User: Which surface of bacterial alkyl hydroperoxide reductase C does this 92-residue minibinder cover?

Target: MKTVNKILFLSLVISLLSCSNAEQTEKNTLPVQTLIGTNIPSLTLDAYHKGTIKKVSLQSYKGKWLILFFYPGDFTFVCPTELRELSQFYEDFRSDNAEVLSISTDSVYVHKAWKESSESLKQVTFPMLSDRTAKLSKALGVYDENTGEALRASFIVNPDGIIVAYEIHDPSIGRSAGELLRKLDAAIAVYKGGGGLCPAGWKKGDPLIKPIQ

Starting binder: SRKFDVDVSGIESLEELFALFRRREALLRRYMAGELSLEEGEEILDVLAKIAAKSWKLGGPLAEELIRLFLALVAEFDRTVAEKEREERRRQ

This is the structural model for those sequences.
Amino acid sequence: MKTVNKILFLSLVISLLSCSNAEQTEKNTLPVQTLIGTNIPSLTLDAYHKGTIKKVSLQSYKGKWLILFFYPGDFTFVCPTELRELSQFYEDFRSDNAEVLSISTDSVYVHKAWKESSESLKQVTFPMLSDRTAKLSKALGVYDENTGEALRASFIVNPDGIIVAYEIHDPSIGRSAGELLRKLDAAIAVYKGGGGLCPAGWKKGDPLIKPIQ
Amino acid sequence: SRKFDVDVSGIESLEELFALFRRREALLRRYMAGELSLEEGEEILDVLAKIAAKSWKLGGPLAEELIRLFLALVAEFDRTVAEKEREERRRQ
């Protein structure tokens, strides 16, 4: 009886640990669910901005539109083409009352070194955030555990801190800053538009569709 | 005028850039050993960044290796800064 009870108890503990581990594993994997309608996390990250290293709180952008522009890394081939293009559109984002934050898992010192030494980044004036701990990339489901890098992902966040659109690309597929701006303009029109909808291919200046009712 | 600075503008040899990189890496490790201030460590990182940027412009497998070494060295620097911050908190 004692030996059987010890075996049953150990078996039960192993089963509970197995169930707990399975449940923990499921909770810790990236679930298949949308980030649309969720708040961005309340994080503060180091940033390189206009020659200085400073801290940036994501919550400080409430009241403005926010672009979170994730990329795999500094000292690479595709990322500088994207950041240069993004910088060429930066004034259009600013005119929309939007801020642009680029984010990679590189150290803020790597951001500084890359920005200060790269001709292609000469015109970049938006803050370059360092997600060194990967907390932000993981929270938004864009961290690649195999590489330690963020995917090419762009998030549009409204003035309430809510994600309203995003895209995630394989690292071999560069993004279009012009399309990101078009999506932002559409999001702004919907946000202001009293229930109006943006149809396919909507561009700034196009009418909204009013729902039937 | 800067204590650790070096002019890399005329260097076209990746072997020479590697030699300069290794000399500056040795200096940065003195920061990691507690022999230099954070500001001095940051100055050395800025010089390493200039060497890395020059090698990146020249290109090729040796340049890519130098960039990998630079990224690894910066990661070590960041860990050292974090460790020093934790030690300061434990003394409080």

Model: Its second and third helices cover a helical stretch of the target, from Tyr109 to Ser117, and nearby loops bearing Phe75 and Arg132. All structures and changes in binding here are computed, not measured.

User: Binder Trp56 in helix 2 rests on target Phe75, while binder Phe77 in helix 3 has no steady partner. How does W56K/F77L change binding?

Model: It erodes predicted binding, and no reliable pose emerges. Losing aromatic packing may matter, but the two substitutions cannot be judged separately.

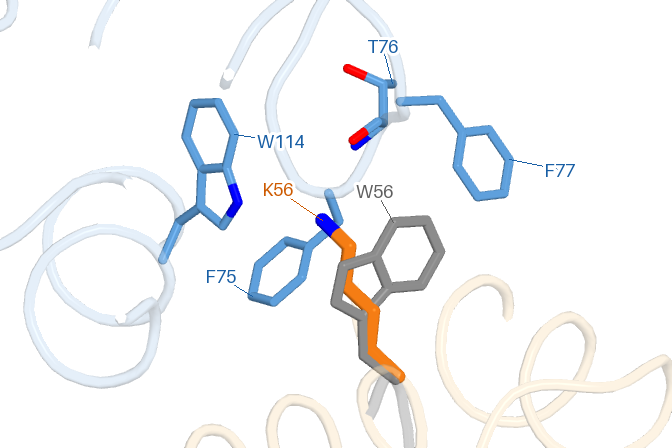
W56K on the earlier pose near target Phe75 and Trp114, with the old side chain gray, the new one orange and target residues blue. Each close-up shows one of several predicted models, with close polar atoms joined by dashes; the text counts only contacts that most of the models share.

User: Binder Val74 in helix 3 touches target Val110. Does V74L help or harm?

Model: It harms predicted binding. The new contacts are uncertain, but leucine may be too long here.

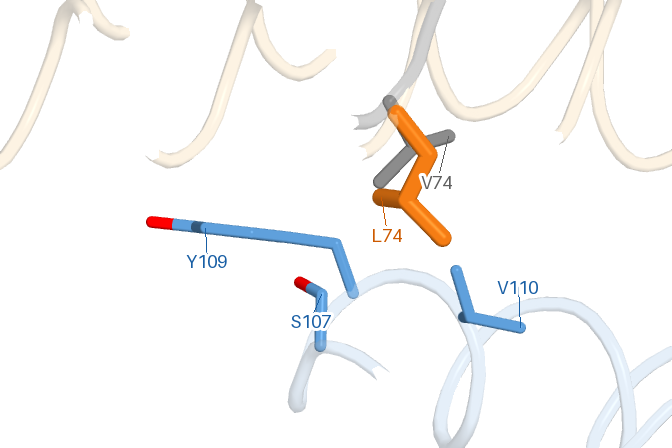
V74L on the earlier pose, beside target Ser107, Tyr109 and Val110.

User: Binder Asp78 in helix 3 lies against target Arg132. True or false: D78P would cost some binding.

Model: True, the prediction is weaker, with no dependable placement. Proline lacks a backbone amide hydrogen and probably disturbs the helix.

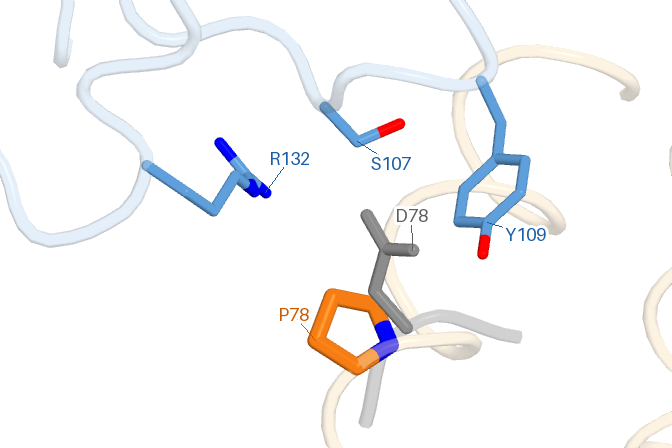
D78P with target Ser107, Tyr109 and Arg132.

User: What does W56E do, replacing the binder ring that meets target Phe75?

Model: It lowers expected binding and leaves the pose unsettled. A charged carboxylate is probably a poor partner for that nonpolar ring.

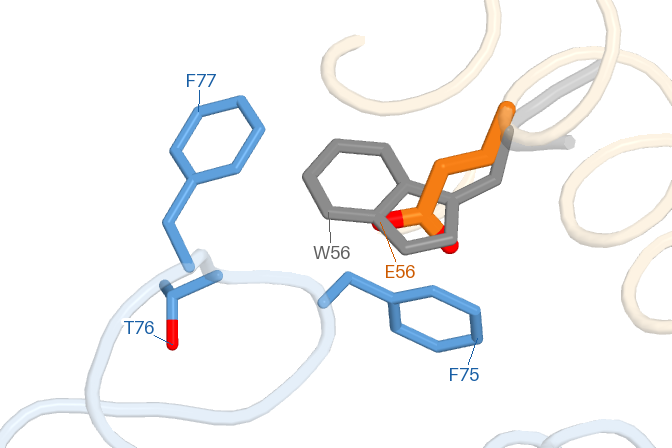
W56E on the earlier pose, near target Phe75, Thr76 and Phe77.

User: Binder Asp46 in helix 2 forms a salt bridge with target Lys112. Tell me plainly whether D46P helps or harms.

Model: It harms modelled binding. No clear pose results, but proline removes the charge and may also bend the helix.

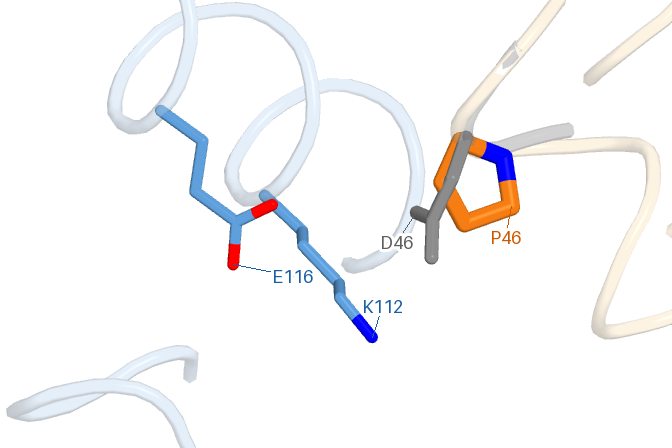
D46P on the earlier pose, near target Lys112 and Glu116.

User: True or false: F77N, replacing the binder phenylalanine without a steady contact, would cost binding.

Model: True, predicted binding falls and the placement is uncertain. The starting contacts don't explain this.

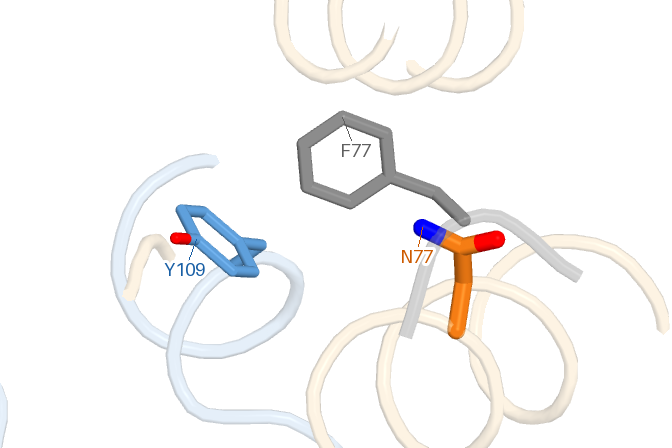
F77N on the earlier pose, beside target Tyr109.

User: Briefly, how does V74W change binding, given that this binder valine meets target Val110?

Model: It erodes computed binding, with no trustworthy pose. As with leucine, crowding seems likely. The starting design remains the running best.

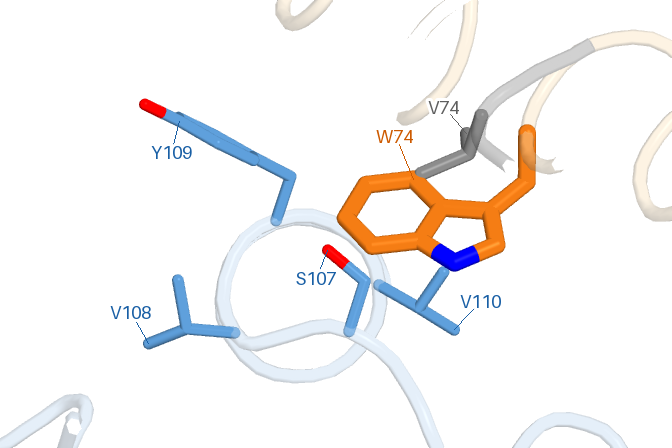
V74W on the earlier pose, beside target Ser107 through Val110.

User: Binder Leu45 in helix 2 leans on target Tyr109. Is L45A a help or a harm?

Model: A large predicted help, making this the running best. Ala45 still touches Tyr109, binder Ala49 gains contact with target Tyr109 and Lys112, and binder Asp46 now packs against that lysine. Binder Ala53 and Val74 lose their packing with target Ser117 and Val110, respectively. The smaller side chain probably lets helix 2 settle differently around the tyrosine.

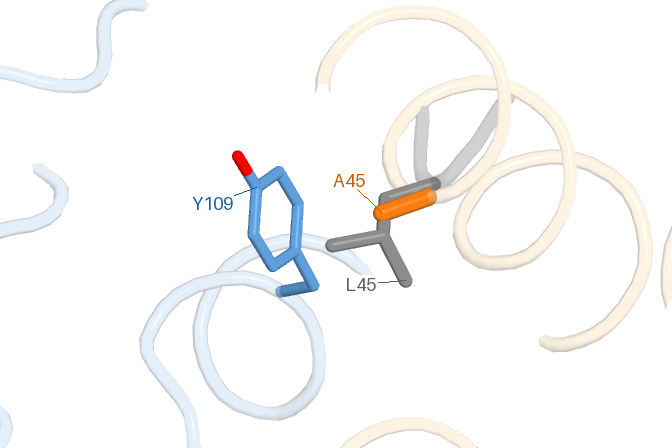
L45A beside target Tyr109, with the old binder laid onto the new pose.

User: With Ala45 kept, binder Ala49 in helix 2 meets target Tyr109 and Lys112. True or false: A49V would cost binding.

Model: False; it gains predicted binding and becomes the running best. Val49 keeps both partners and adds target Ala113, plausibly filling a small hollow. Binder Ala53 eases off Ala113, and binder Asp46 loses its packing with Lys112 but keeps the salt bridge.

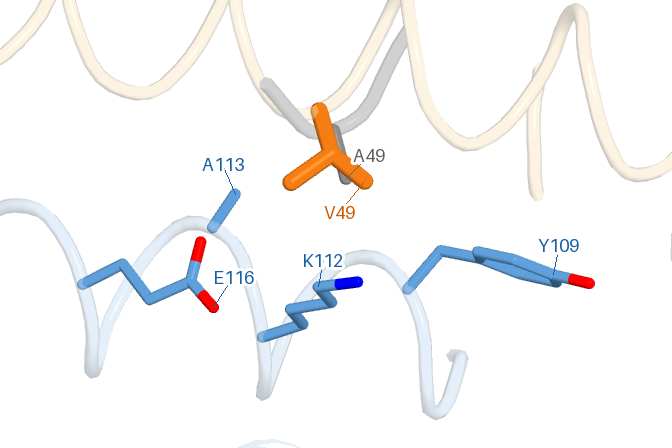
A49V with target Tyr109, Lys112 and Ala113.

User: In that L45A/A49V binder, Val49 touches target Tyr109, Lys112 and Ala113. What does V49I do?

Model: It sharply erodes predicted binding, leaving no credible pose. The space apparently accepts valine but not one more carbon.

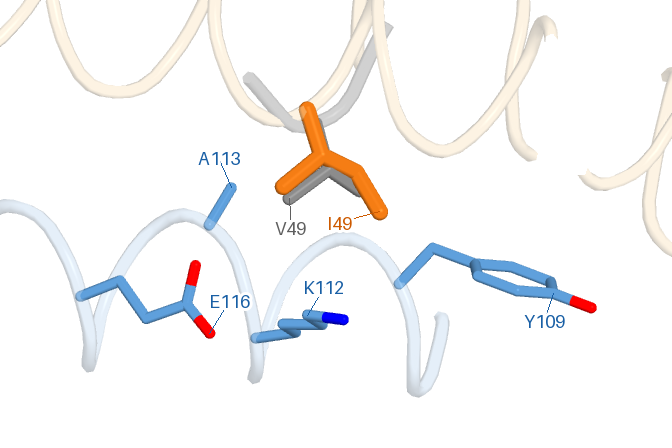
V49I with target Tyr109, Lys112 and Ala113.

User: In binder helix 3, Phe70 covers target Val110 and Ala113, while Asp78 now hydrogen-bonds to target Ser107 besides touching Arg132. Does F70I/D78S help or harm?

Model: It greatly harms expected binding, and the contacts are unresolved. Reduced nonpolar coverage, the missing carboxylate, or both could be responsible.

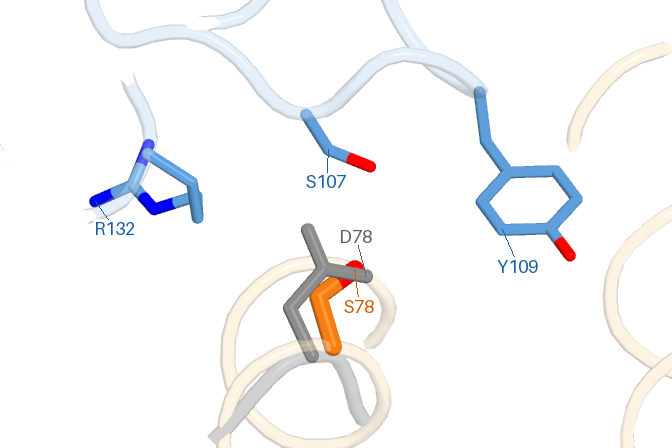
D78S on the earlier pose, near target Ser107 and Arg132.

User: Binder Phe77 now rests against target Tyr109. True or false: F77W would cost binding.

Model: True, the predicted loss is large, with no settled pose. Tryptophan is still aromatic, but its double ring may not fit.

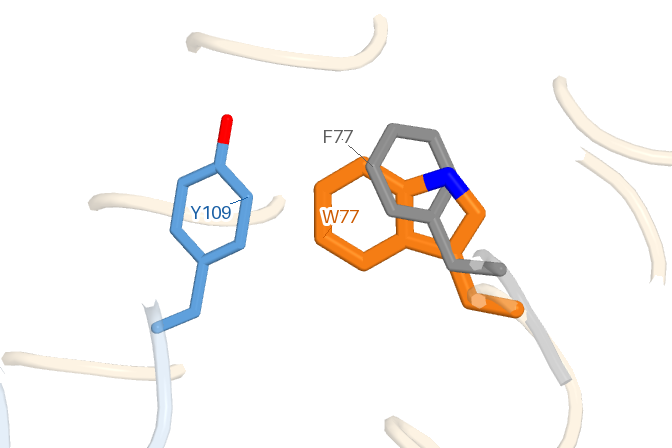
F77W beside target Tyr109.

User: How does D46S change binding, replacing the binder's salt-bridge partner for target Lys112?

Model: It severely weakens modelled binding and leaves the placement doubtful. Serine and proline both lack the negative charge, which suggests that the charge pairing matters.

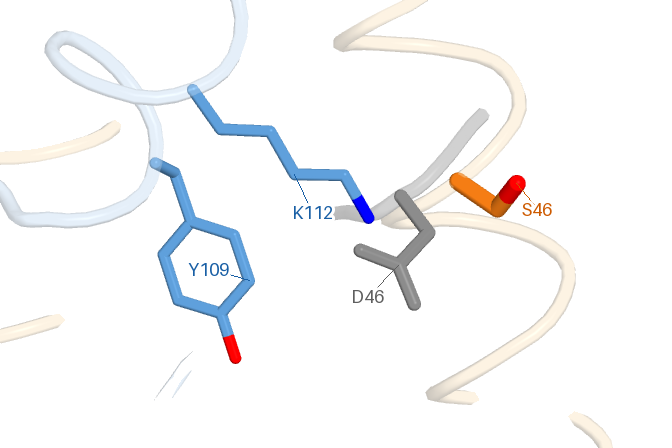
D46S on the earlier pose, near target Tyr109 and Lys112.

User: F77V replaces the binder ring lying against target Tyr109. Does it help or harm?

Model: It harms predicted binding badly, without a reliable pose. Valine and asparagine may offer too little surface, and tryptophan too much.

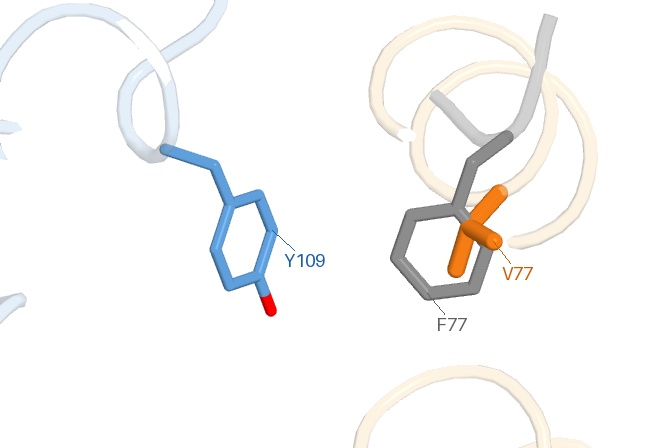
F77V on the earlier pose, beside target Tyr109.

User: Binder Glu42 in helix 2 only grazes target Tyr109, while binder Asp78 engages target Ser107 and Arg132. True or false: E42D/D78K would cost binding.

Model: True, much of the computed binding is lost, and the pose is unclear. Lysine might repel Arg132, though neither substitution is assessed alone.

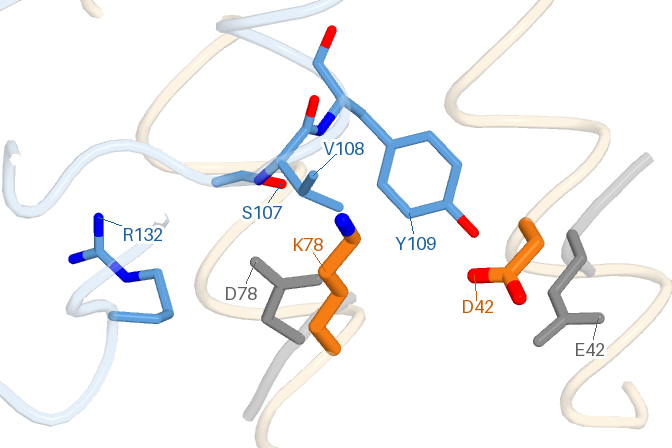
E42D/D78K on the earlier pose, near target Ser107, Tyr109 and Arg132.

User: Binder Ala53 in helix 2 lightly brushes target Ala113 and Ser117. Explain briefly what A53V does.

Model: It cuts predicted binding steeply. The contacts are uncertain, but a branched side chain may push the helices apart.

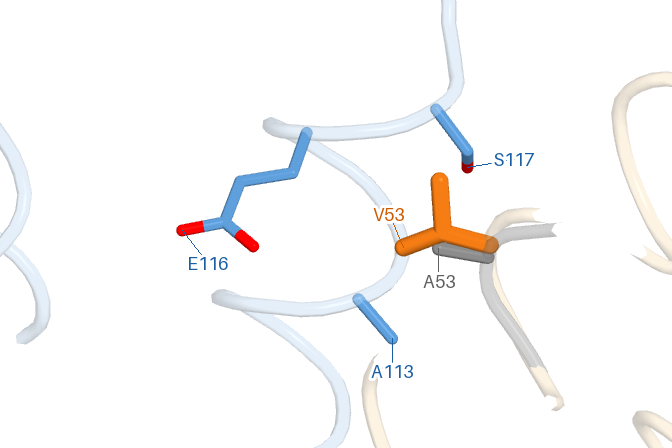
A53V on the earlier pose, near target Ala113, Glu116 and Ser117.

User: Does A53H, at that same lightly touching alanine, help or harm?

Model: It greatly harms expected binding, again with no firm placement. Together with valine, this suggests that light contact need not mean spare room.

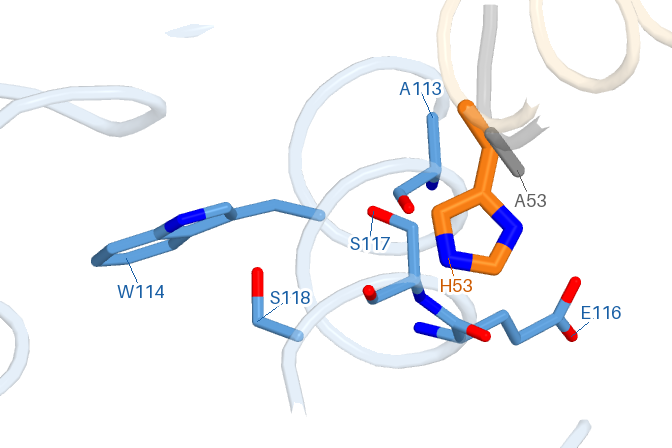
A53H on the earlier pose, near target Ala113, Trp114 and Ser117.

User: Binder Trp56 now touches target Phe75 and Ser117 and hydrogen-bonds to Ser118. Binder Leu71 in helix 3 meets target Phe75 and Val110. True or false: W56Y/L71K would cost binding.

Model: False; predicted binding rises greatly, making this the running best. Tyr56 packs against target Phe75, Ser117 and Ser118, without the hydrogen bond. Lys71 keeps leucine's partners and adds a hydrogen bond to the backbone of target Asp74. Tyrosine probably preserves aromatic packing while lysine offers a nonpolar stem and a polar tip, but neither can take sole credit.

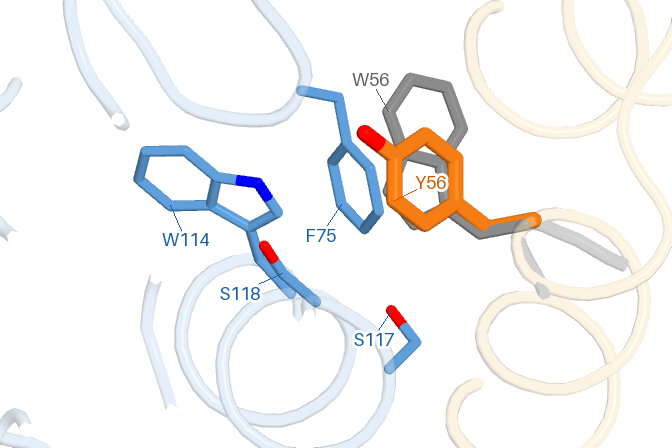
W56Y with target Phe75, Trp114, Ser117 and Ser118.

User: Which variant ranks highest overall?

Model: L45A/A49V/W56Y/L71K, which has a confidently modelled interface and is predicted to bind far better than the start.

Its sequence: SRKFDVDVSGIESLEELFALFRRREALLRRYMAGELSLEEGEEIADVLVKIAAKSYKLGGPLAEELIRLFKALVAEFDRTVAEKEREERRRQ

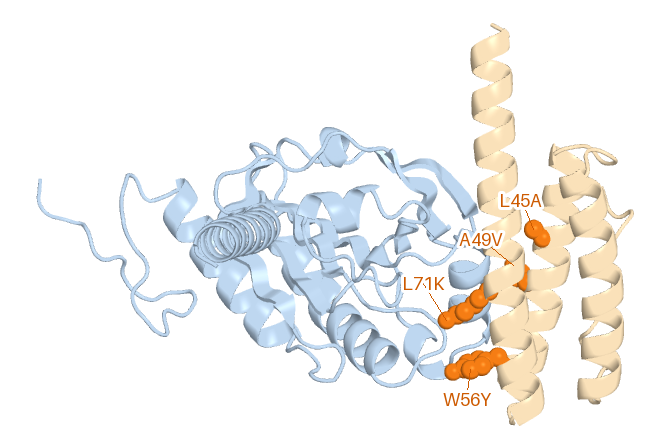
The whole final complex, with the target pale blue, the binder pale orange and side chains that differ from the start as orange spheres.

User: What does this target want from a binder?

Model: The predictions favor closely sized nonpolar side chains around target Tyr109 and Ala113: on the binder, alanine at 45 and 53, valine at 49 and 74, and phenylalanine at 77. Binder Phe70 also covers this patch, though its contribution is not isolated.

Around target Phe75, they favor an aromatic residue at binder position 56, best as Tyr56 paired with Lys71, with Ile67 packing alongside and Lys57 touching target Ser117. They also favor two binder aspartates, Asp46 facing target Lys112 and Asp78 facing target Ser107 and Arg132.

On the binder, they argue against proline at 46 or 78, removing either acid, placing a charge at 56, replacing Phe77, or exceeding alanine's size at 53 and valine's at 49 and 74.